The target is the FeoC-like ferrous iron transport protein from Gammaproteobacteria.

Target sequence: MILLEVRDYLQAARSAPVRDLALHFKISQDDAKSMLEHWVKKGYAKKLPAGSLCQGGCRSCDPETIDIYEWTGPR

Starting minibinder sequence: QNIARDFERFVREVKLILPRSERAQRRIDRLAREFRRENRKAIGNSRAEISVFIRHSSLLMDIEDEALRELN

Every structure and binding effect described here is predicted by computation, not measured.

## Variant 1: positions 1 and 17

The binder's glutamine 1 changes to histidine, and isoleucine 17, in helix 1, to arginine. Neither original residue touches the target steadily. Given these changes, the variant is expected to far surpass the starting design in binding, and it becomes the running best. His1 rests against target Ile2, while Arg17 makes no lasting contact. The new packing may help, but neither change is tested alone.

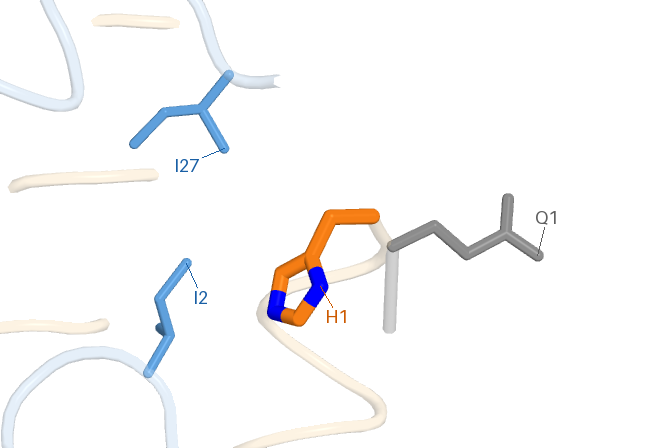
Glutamine 1 to histidine, with the old side chain in gray, the new one in orange, and target Ile2 and Ile27 in blue. The close-ups each come from a single predicted structure, whose polar contacts are dashed; the text goes by what most predictions agree on, which may be fewer bonds.

## Variant 2: position 6

Aspartate 6, in helix 1, changes to methionine. The aspartate lies against target Met1 and hydrogen-bonds to the backbone of target Ile2. The predicted binding outcome, compared with the running best, is a large loss. The binder has no reliable placement on the target, plausibly because methionine cannot replace that hydrogen bond.

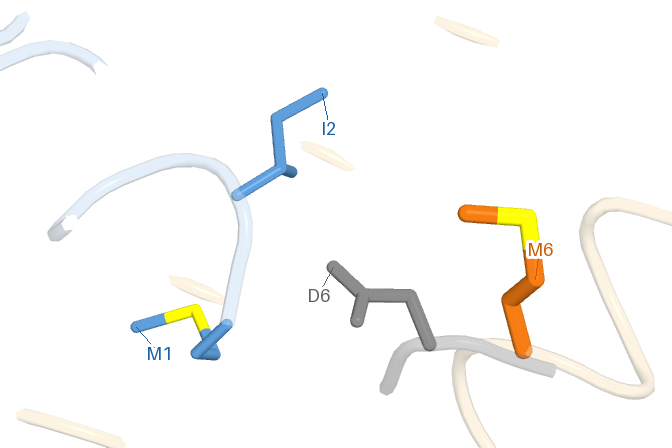
Aspartate 6 to methionine, beside target Met1 and Ile2.

## Variant 3: positions 54 and 61

In helix 3, isoleucine 54 changes to leucine and methionine 61 to valine. Ile54 touches target Ser34, Met35 and His38, and Met61 touches target Leu3, Leu4 and Trp39. As modeled, the pair appears to impair binding severely, and no convincing complex emerges. Both replacements are hydrophobic, so shape and reach probably matter at one or both sites.

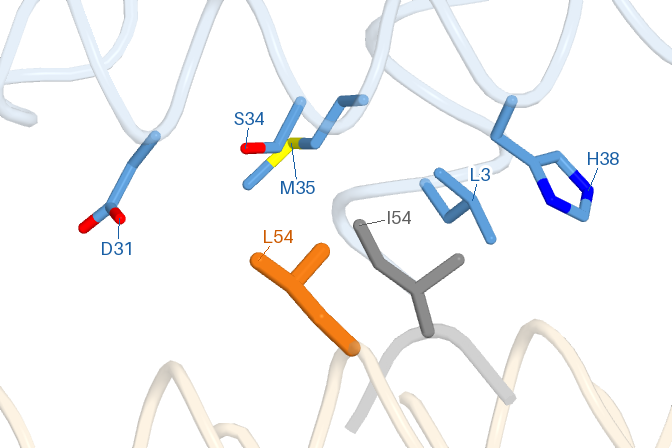
Isoleucine 54 to leucine, with target Leu3, Asp31, Ser34, Met35 and His38.

## Variant 4: positions 1 and 6

Histidine 1 changes to isoleucine and aspartate 6 to methionine. His1 touches target Ile2, while Asp6 bonds to that residue's backbone and meets target Met1. The variant is predicted to lose affinity relative to the running best. Ile1 only grazes target Ile2 and Ile27, and Met6 contacts target Ile2 without a hydrogen bond. Nonpolar contact seems a poor substitute for that bond, although the first change may also contribute.

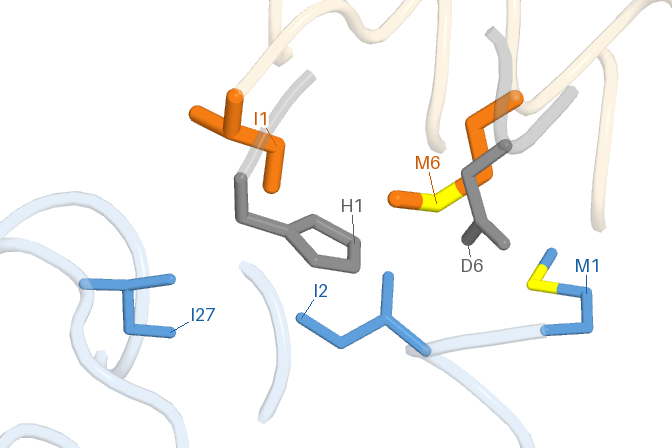
Histidine 1 to isoleucine and aspartate 6 to methionine, near target Met1, Ile2 and Ile27.

## Variant 5: positions 50 and 53

In helix 3, isoleucine 50 changes to methionine and phenylalanine 53 to leucine. Ile50 sits against target Asp31 and Met35, and Phe53 against target Met1 and Ile2. Given both changes, the variant is expected to fall short of the running best in binding.

Met50 meets target Ile2 and Asp31, while Leu53 hardly reaches target Ile2. Contacts shift elsewhere too: binder Ser58 gains a hydrogen bond to target His38, but binder His1 and Asp6 lose their hold on the target's first two residues. The smaller leucine may support that segment less well, though the two changes cannot be separated.

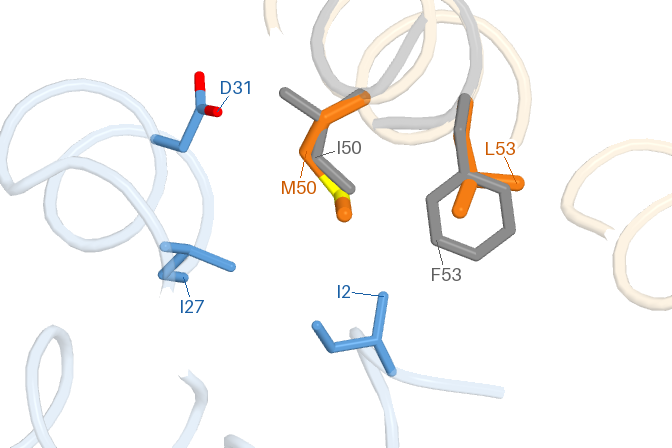
Isoleucine 50 to methionine and phenylalanine 53 to leucine, with the old binder laid onto the new pose beside target Ile2, Ile27 and Asp31.

## Variant 6: position 10

Phenylalanine 10, which reaches from helix 1 to target Met1 and Leu4, changes to valine. Against the running best, the computed binding outcome is a large loss. No dependable bound arrangement is found, so contacts cannot explain it. One possibility is that valine, branched close to the backbone, sits poorly in this helix.

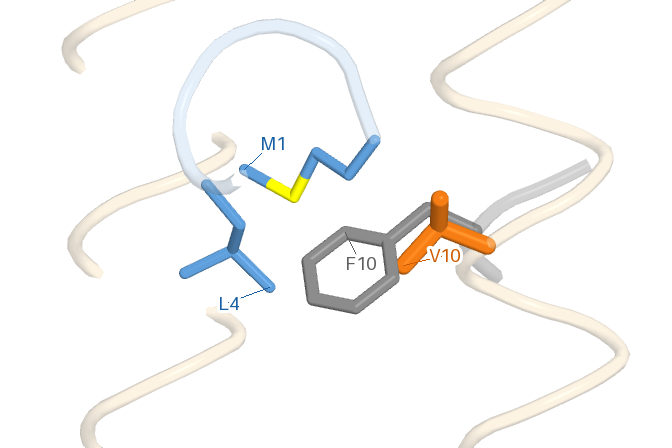
Phenylalanine 10 to valine, beside target Met1 and Leu4.

## Variant 7: positions 19 and 65

Proline 19, in a loop, changes to arginine, and aspartate 65, in helix 3, to alanine. Neither has a steady partner on the target. In the model, the pair appears to enhance binding greatly, and the variant becomes the running best. The new residues make no steady target contact either. The gain may come indirectly, from altered loop geometry, a more stable helix or a more positive net charge.

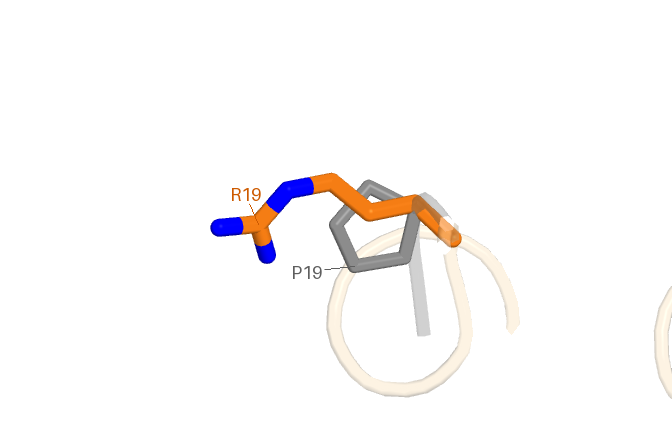
Proline 19 to arginine, with no target residue close enough to draw.

## Variant 8: position 54

Isoleucine 54, nestled against target Ser34, Met35 and His38, changes to serine. This variant is predicted to bind far more weakly than the running best. Its position on the target becomes uncertain. Small, polar serine probably cannot cover the face of the target helix as isoleucine does.

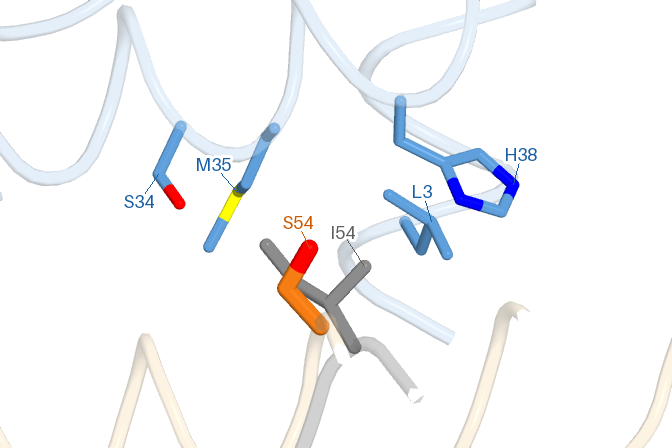
Isoleucine 54 to serine, with target Leu3, Ser34, Met35 and His38.

## Variant 9: positions 22 and 55

Glutamate 22, in helix 2, changes to arginine, and arginine 55, in helix 3, to lysine. Neither engages the target consistently. Given these changes, the variant is expected to roughly equal the running best in binding, and it is not kept. Both new side chains also stay off the interface, which suggests that added positive charge is not enough in itself.

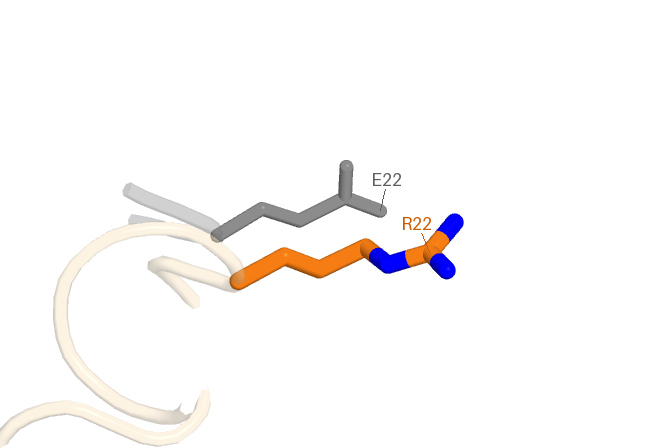
Glutamate 22 to arginine, with no target residue within drawing range.

## Variant 10: position 58

Serine 58, in helix 3, changes to tyrosine. The serine only brushes target His38 and Lys42. The predicted result for binding, relative to the running best, is a large loss. No well-defined complex forms in the model, perhaps because a bulky ring does not fit between the two helices.

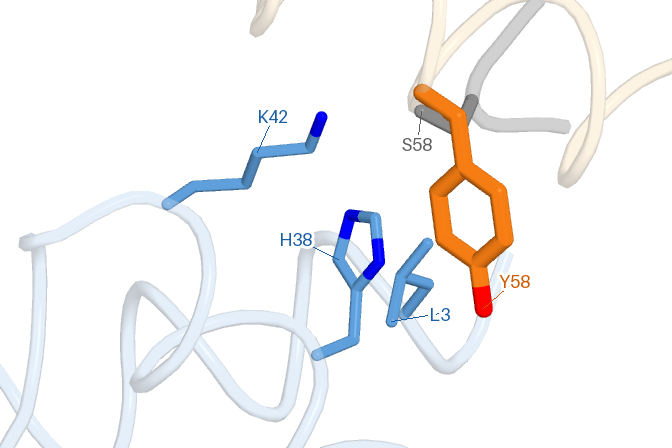
Serine 58 to tyrosine, near target Leu3, His38 and Lys42.

## Variant 11: position 10

Phenylalanine 10, in contact with target Met1 and Leu4, changes to tyrosine. The modeled change appears to leave binding essentially unaffected, and the running best stands. Tyr10 keeps the same partners, so the added hydroxyl seems to be tolerated. Binder Ser57 and Met61 pick up contacts with target Met1 and Trp39, respectively, without evident benefit.

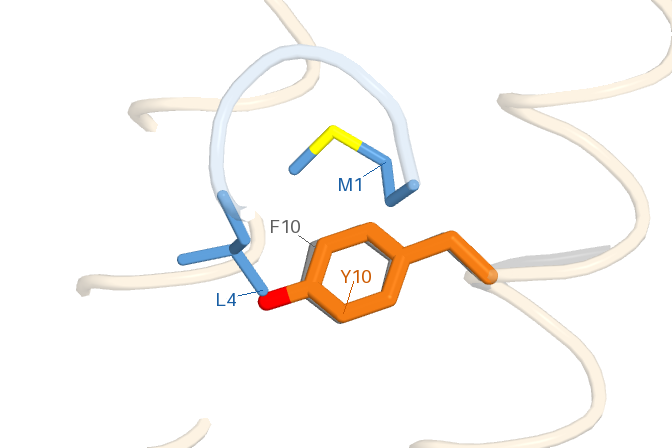
Phenylalanine 10 to tyrosine, beside target Met1 and Leu4.

## Variant 12: positions 6 and 50

Aspartate 6 changes to glutamate and isoleucine 50 to methionine. Asp6 holds target Met1 and the backbone of target Ile2, while Ile50 covers target Asp31, Ser34 and Met35. The variant is predicted to lose affinity compared with the running best. Glu6 preserves the hydrogen bond and adds packing against target Ile2, but Met50 gives up target Ser34. Either of these longer, more flexible side chains may cost more to hold in place.

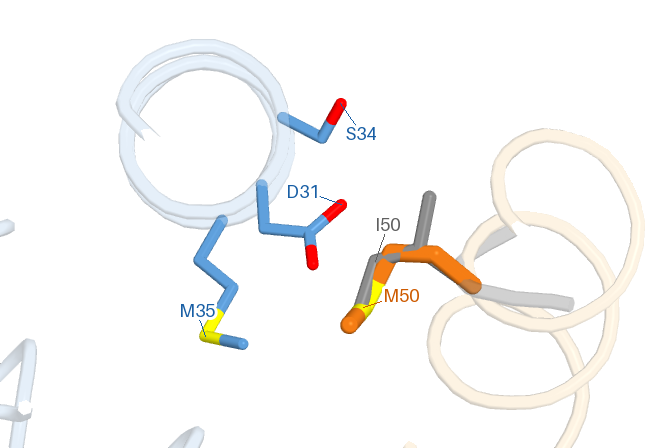
Isoleucine 50 to methionine, with target Asp31, Ser34 and Met35.

## Variant 13: position 54

Isoleucine 54 changes to histidine at its site against target Ser34, Met35 and His38. Given this change, the variant is expected to fall far short of the running best in binding. It cannot be placed with confidence. Together with the serine result, this suggests that the site needs a nonpolar side chain of suitable shape, which a flat, polar ring does not supply.

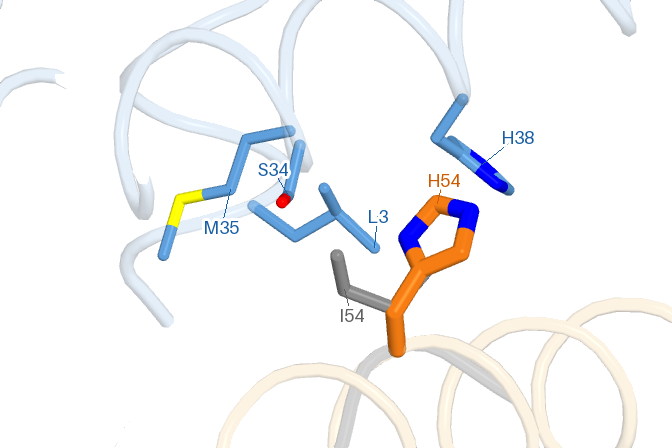
Isoleucine 54 to histidine, with the variant laid onto the earlier design's pose beside target Leu3, Ser34, Met35 and His38.

## Variant 14: positions 53 and 58

Phenylalanine 53 changes to glutamate and serine 58 to asparagine. Phe53 covers target Met1 and Ile2, and Ser58 lightly touches target His38 and Lys42. With the running best as the comparison, the computed binding outcome is a large loss. No trustworthy pose results. A charge against nonpolar target residues is a likely cause, although crowding by asparagine could also matter.

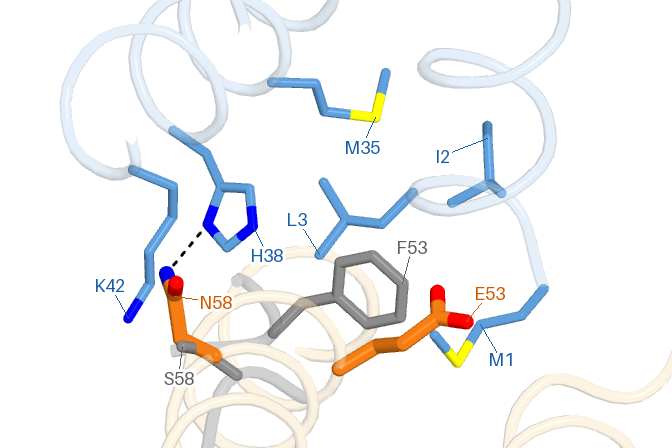
Phenylalanine 53 to glutamate and serine 58 to asparagine, with target residues including Met1, Ile2, His38 and Lys42.

## Variant 15: position 3

Isoleucine 3, a helix 1 residue with no steady target contact, changes to tyrosine. As modeled, this appears to enhance binding, and the variant becomes the running best. Tyr3 lies against target Ile2, Asp31 and Met35 and hydrogen-bonds to that aspartate, while binder His1 now also reaches target Ile27. The longer side chain probably bridges a gap, offering its ring to nonpolar neighbors and its hydroxyl to the carboxylate.

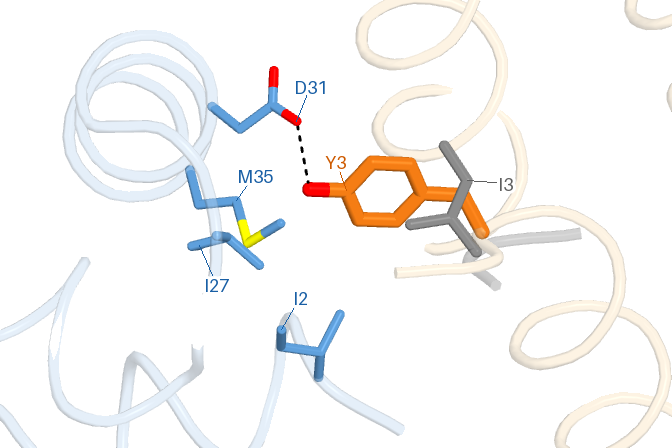
Isoleucine 3 to tyrosine, with target Ile2, Ile27, Asp31 and Met35.

## Variant 16: position 56

Histidine 56, in helix 3 and without a regular target partner, changes to phenylalanine. The variant is predicted to keep about the affinity of the running best, and it is not carried forward. Phe56 also stays clear of the interface, the likely reason it matters little. Target Met1 trades a contact with binder Met61 for one with binder Ser57.

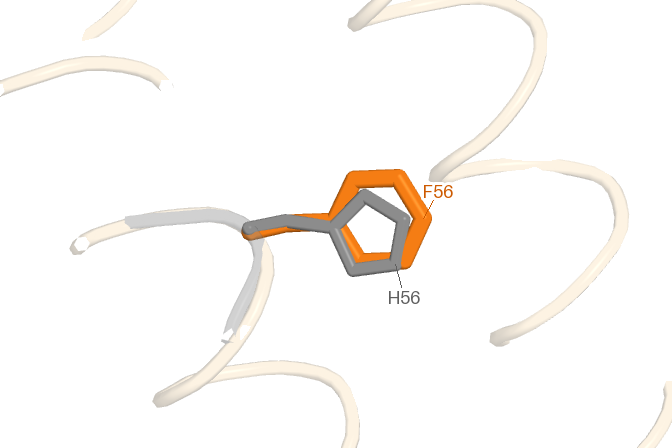
Histidine 56 to phenylalanine, with no target residue near enough to show.

## Variant 17: positions 57 and 61

In helix 3, serine 57 changes to valine and methionine 61 to tyrosine. Ser57 skims target Met1 and Leu3, while Met61 lies against both and against target Leu4. Given this pair, binding is expected to fall far below that of the running best. Val57 packs against target Met1 and Leu3, but Tyr61 retains only target Leu4. Binder His1 and Tyr3 lose their packing with target Ile2, as binder Asp6 does with target Met1. Extra bulk at either site may push helix 1 out of position.

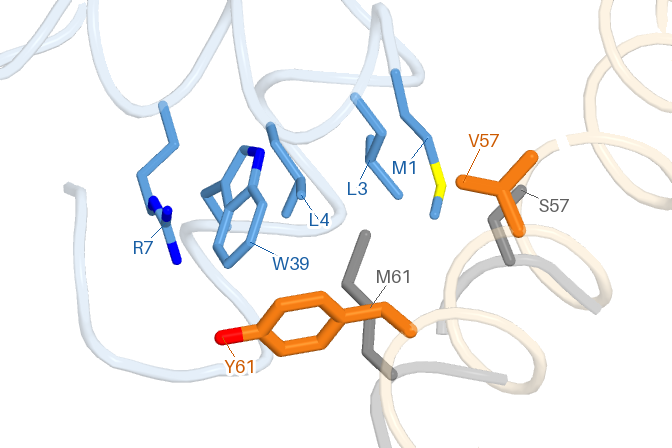
Serine 57 to valine and methionine 61 to tyrosine, with target Met1, Leu3, Leu4, Arg7 and Trp39.

## Variant 18: position 50

Isoleucine 50, resting on target Asp31, Ser34 and Met35, changes to tyrosine. The predicted binding outcome against the running best is a loss. Tyr50 keeps those partners and adds hydrogen bonds to target Ser34 and the backbone of target Met35. However, binder Ile54 loses these same two residues while gaining target Leu3, and binder Tyr3 loses target Ile2. The large ring seems to disturb its neighbors more than its new bonds repay.

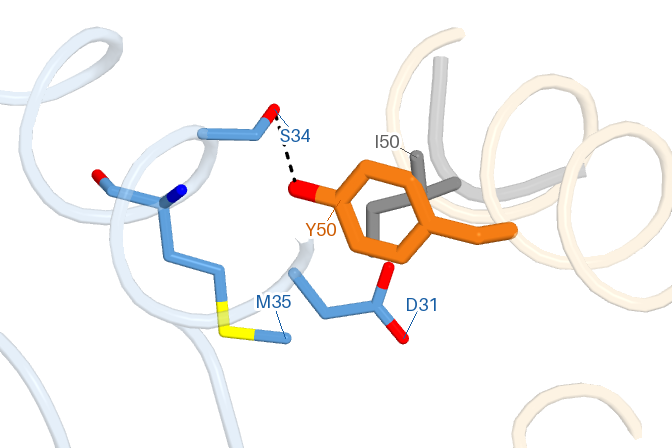
Isoleucine 50 to tyrosine, with target Asp31, Ser34 and Met35.

## Variant 19: positions 1 and 10

Histidine 1 changes to valine and phenylalanine 10 to serine. His1 touches target Ile2 and Ile27, and Phe10 touches target Met1 and Leu4. The modeled pair appears to leave binding about the same, so the running best stays.

Val1 keeps the histidine's partners, while Ser10 retains only target Met1. Nearby, target Met1 exchanges binder Phe53 for Ser57, and binder Asp6 packs against target Ile2 but approaches the like charge of target Glu5. A ring at position 10 thus seems dispensable in this setting. The contacts do not explain why serine is tolerated there when valine, in an earlier background, is not.

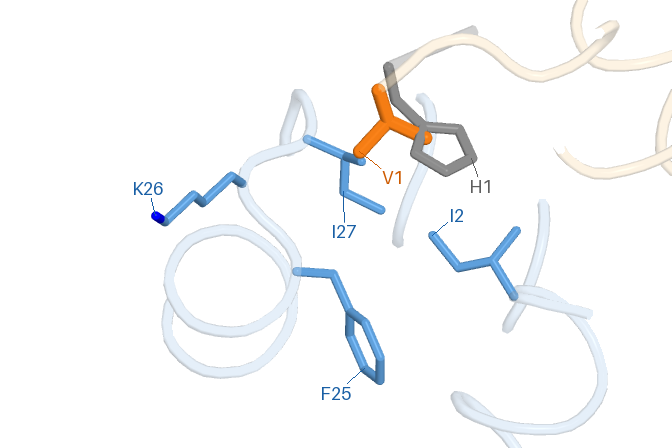
Histidine 1 to valine, near target Ile2, Phe25, Lys26 and Ile27.

## The best design and what the target favors

Variant 15 is the best overall and is predicted to bind far better than the start. It carries glutamine 1 to histidine, isoleucine 3 to tyrosine, isoleucine 17 to arginine, proline 19 to arginine and aspartate 65 to alanine.

Final sequence: HNYARDFERFVREVKLRLRRSERAQRRIDRLAREFRRENRKAIGNSRAEISVFIRHSSLLMDIEAEALRELN

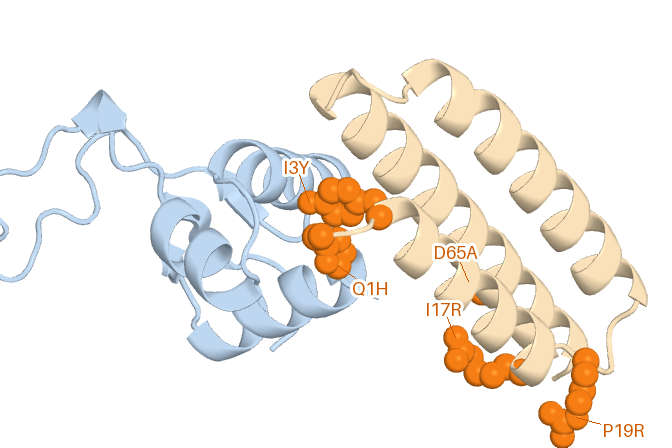
The whole final complex, with the target in pale blue, the binder in pale orange and side chains that differ from the start as orange spheres.

The predictions favor a binder that covers both the target's nonpolar opening stretch, Met1 to Leu4, and its helical face from Asp31 to His38. On binder helix 1, they favor tyrosine at position 3, to pack and bond with target Asp31, and aspartate at position 6, to bond with the target backbone. Positions 1 and 10 allow more variety: histidine and phenylalanine serve, as do valine and serine together, or tyrosine at 10.

On binder helix 3, the preference is for closely fitted hydrophobic side chains, namely Ile50, Phe53, Ile54 and Met61, with small serines at 57 and 58. The evidence for positions 53, 57 and 61 comes only from paired changes. Away from the interface, Arg19 and Ala65 are favored as a pair, as is Arg17 alongside the contacting His1.

The predictions argue against methionine at binder position 6, valine at 10, polar residues at 54 and tyrosine at 50 or 58. They favor added contacts that leave the existing packing intact.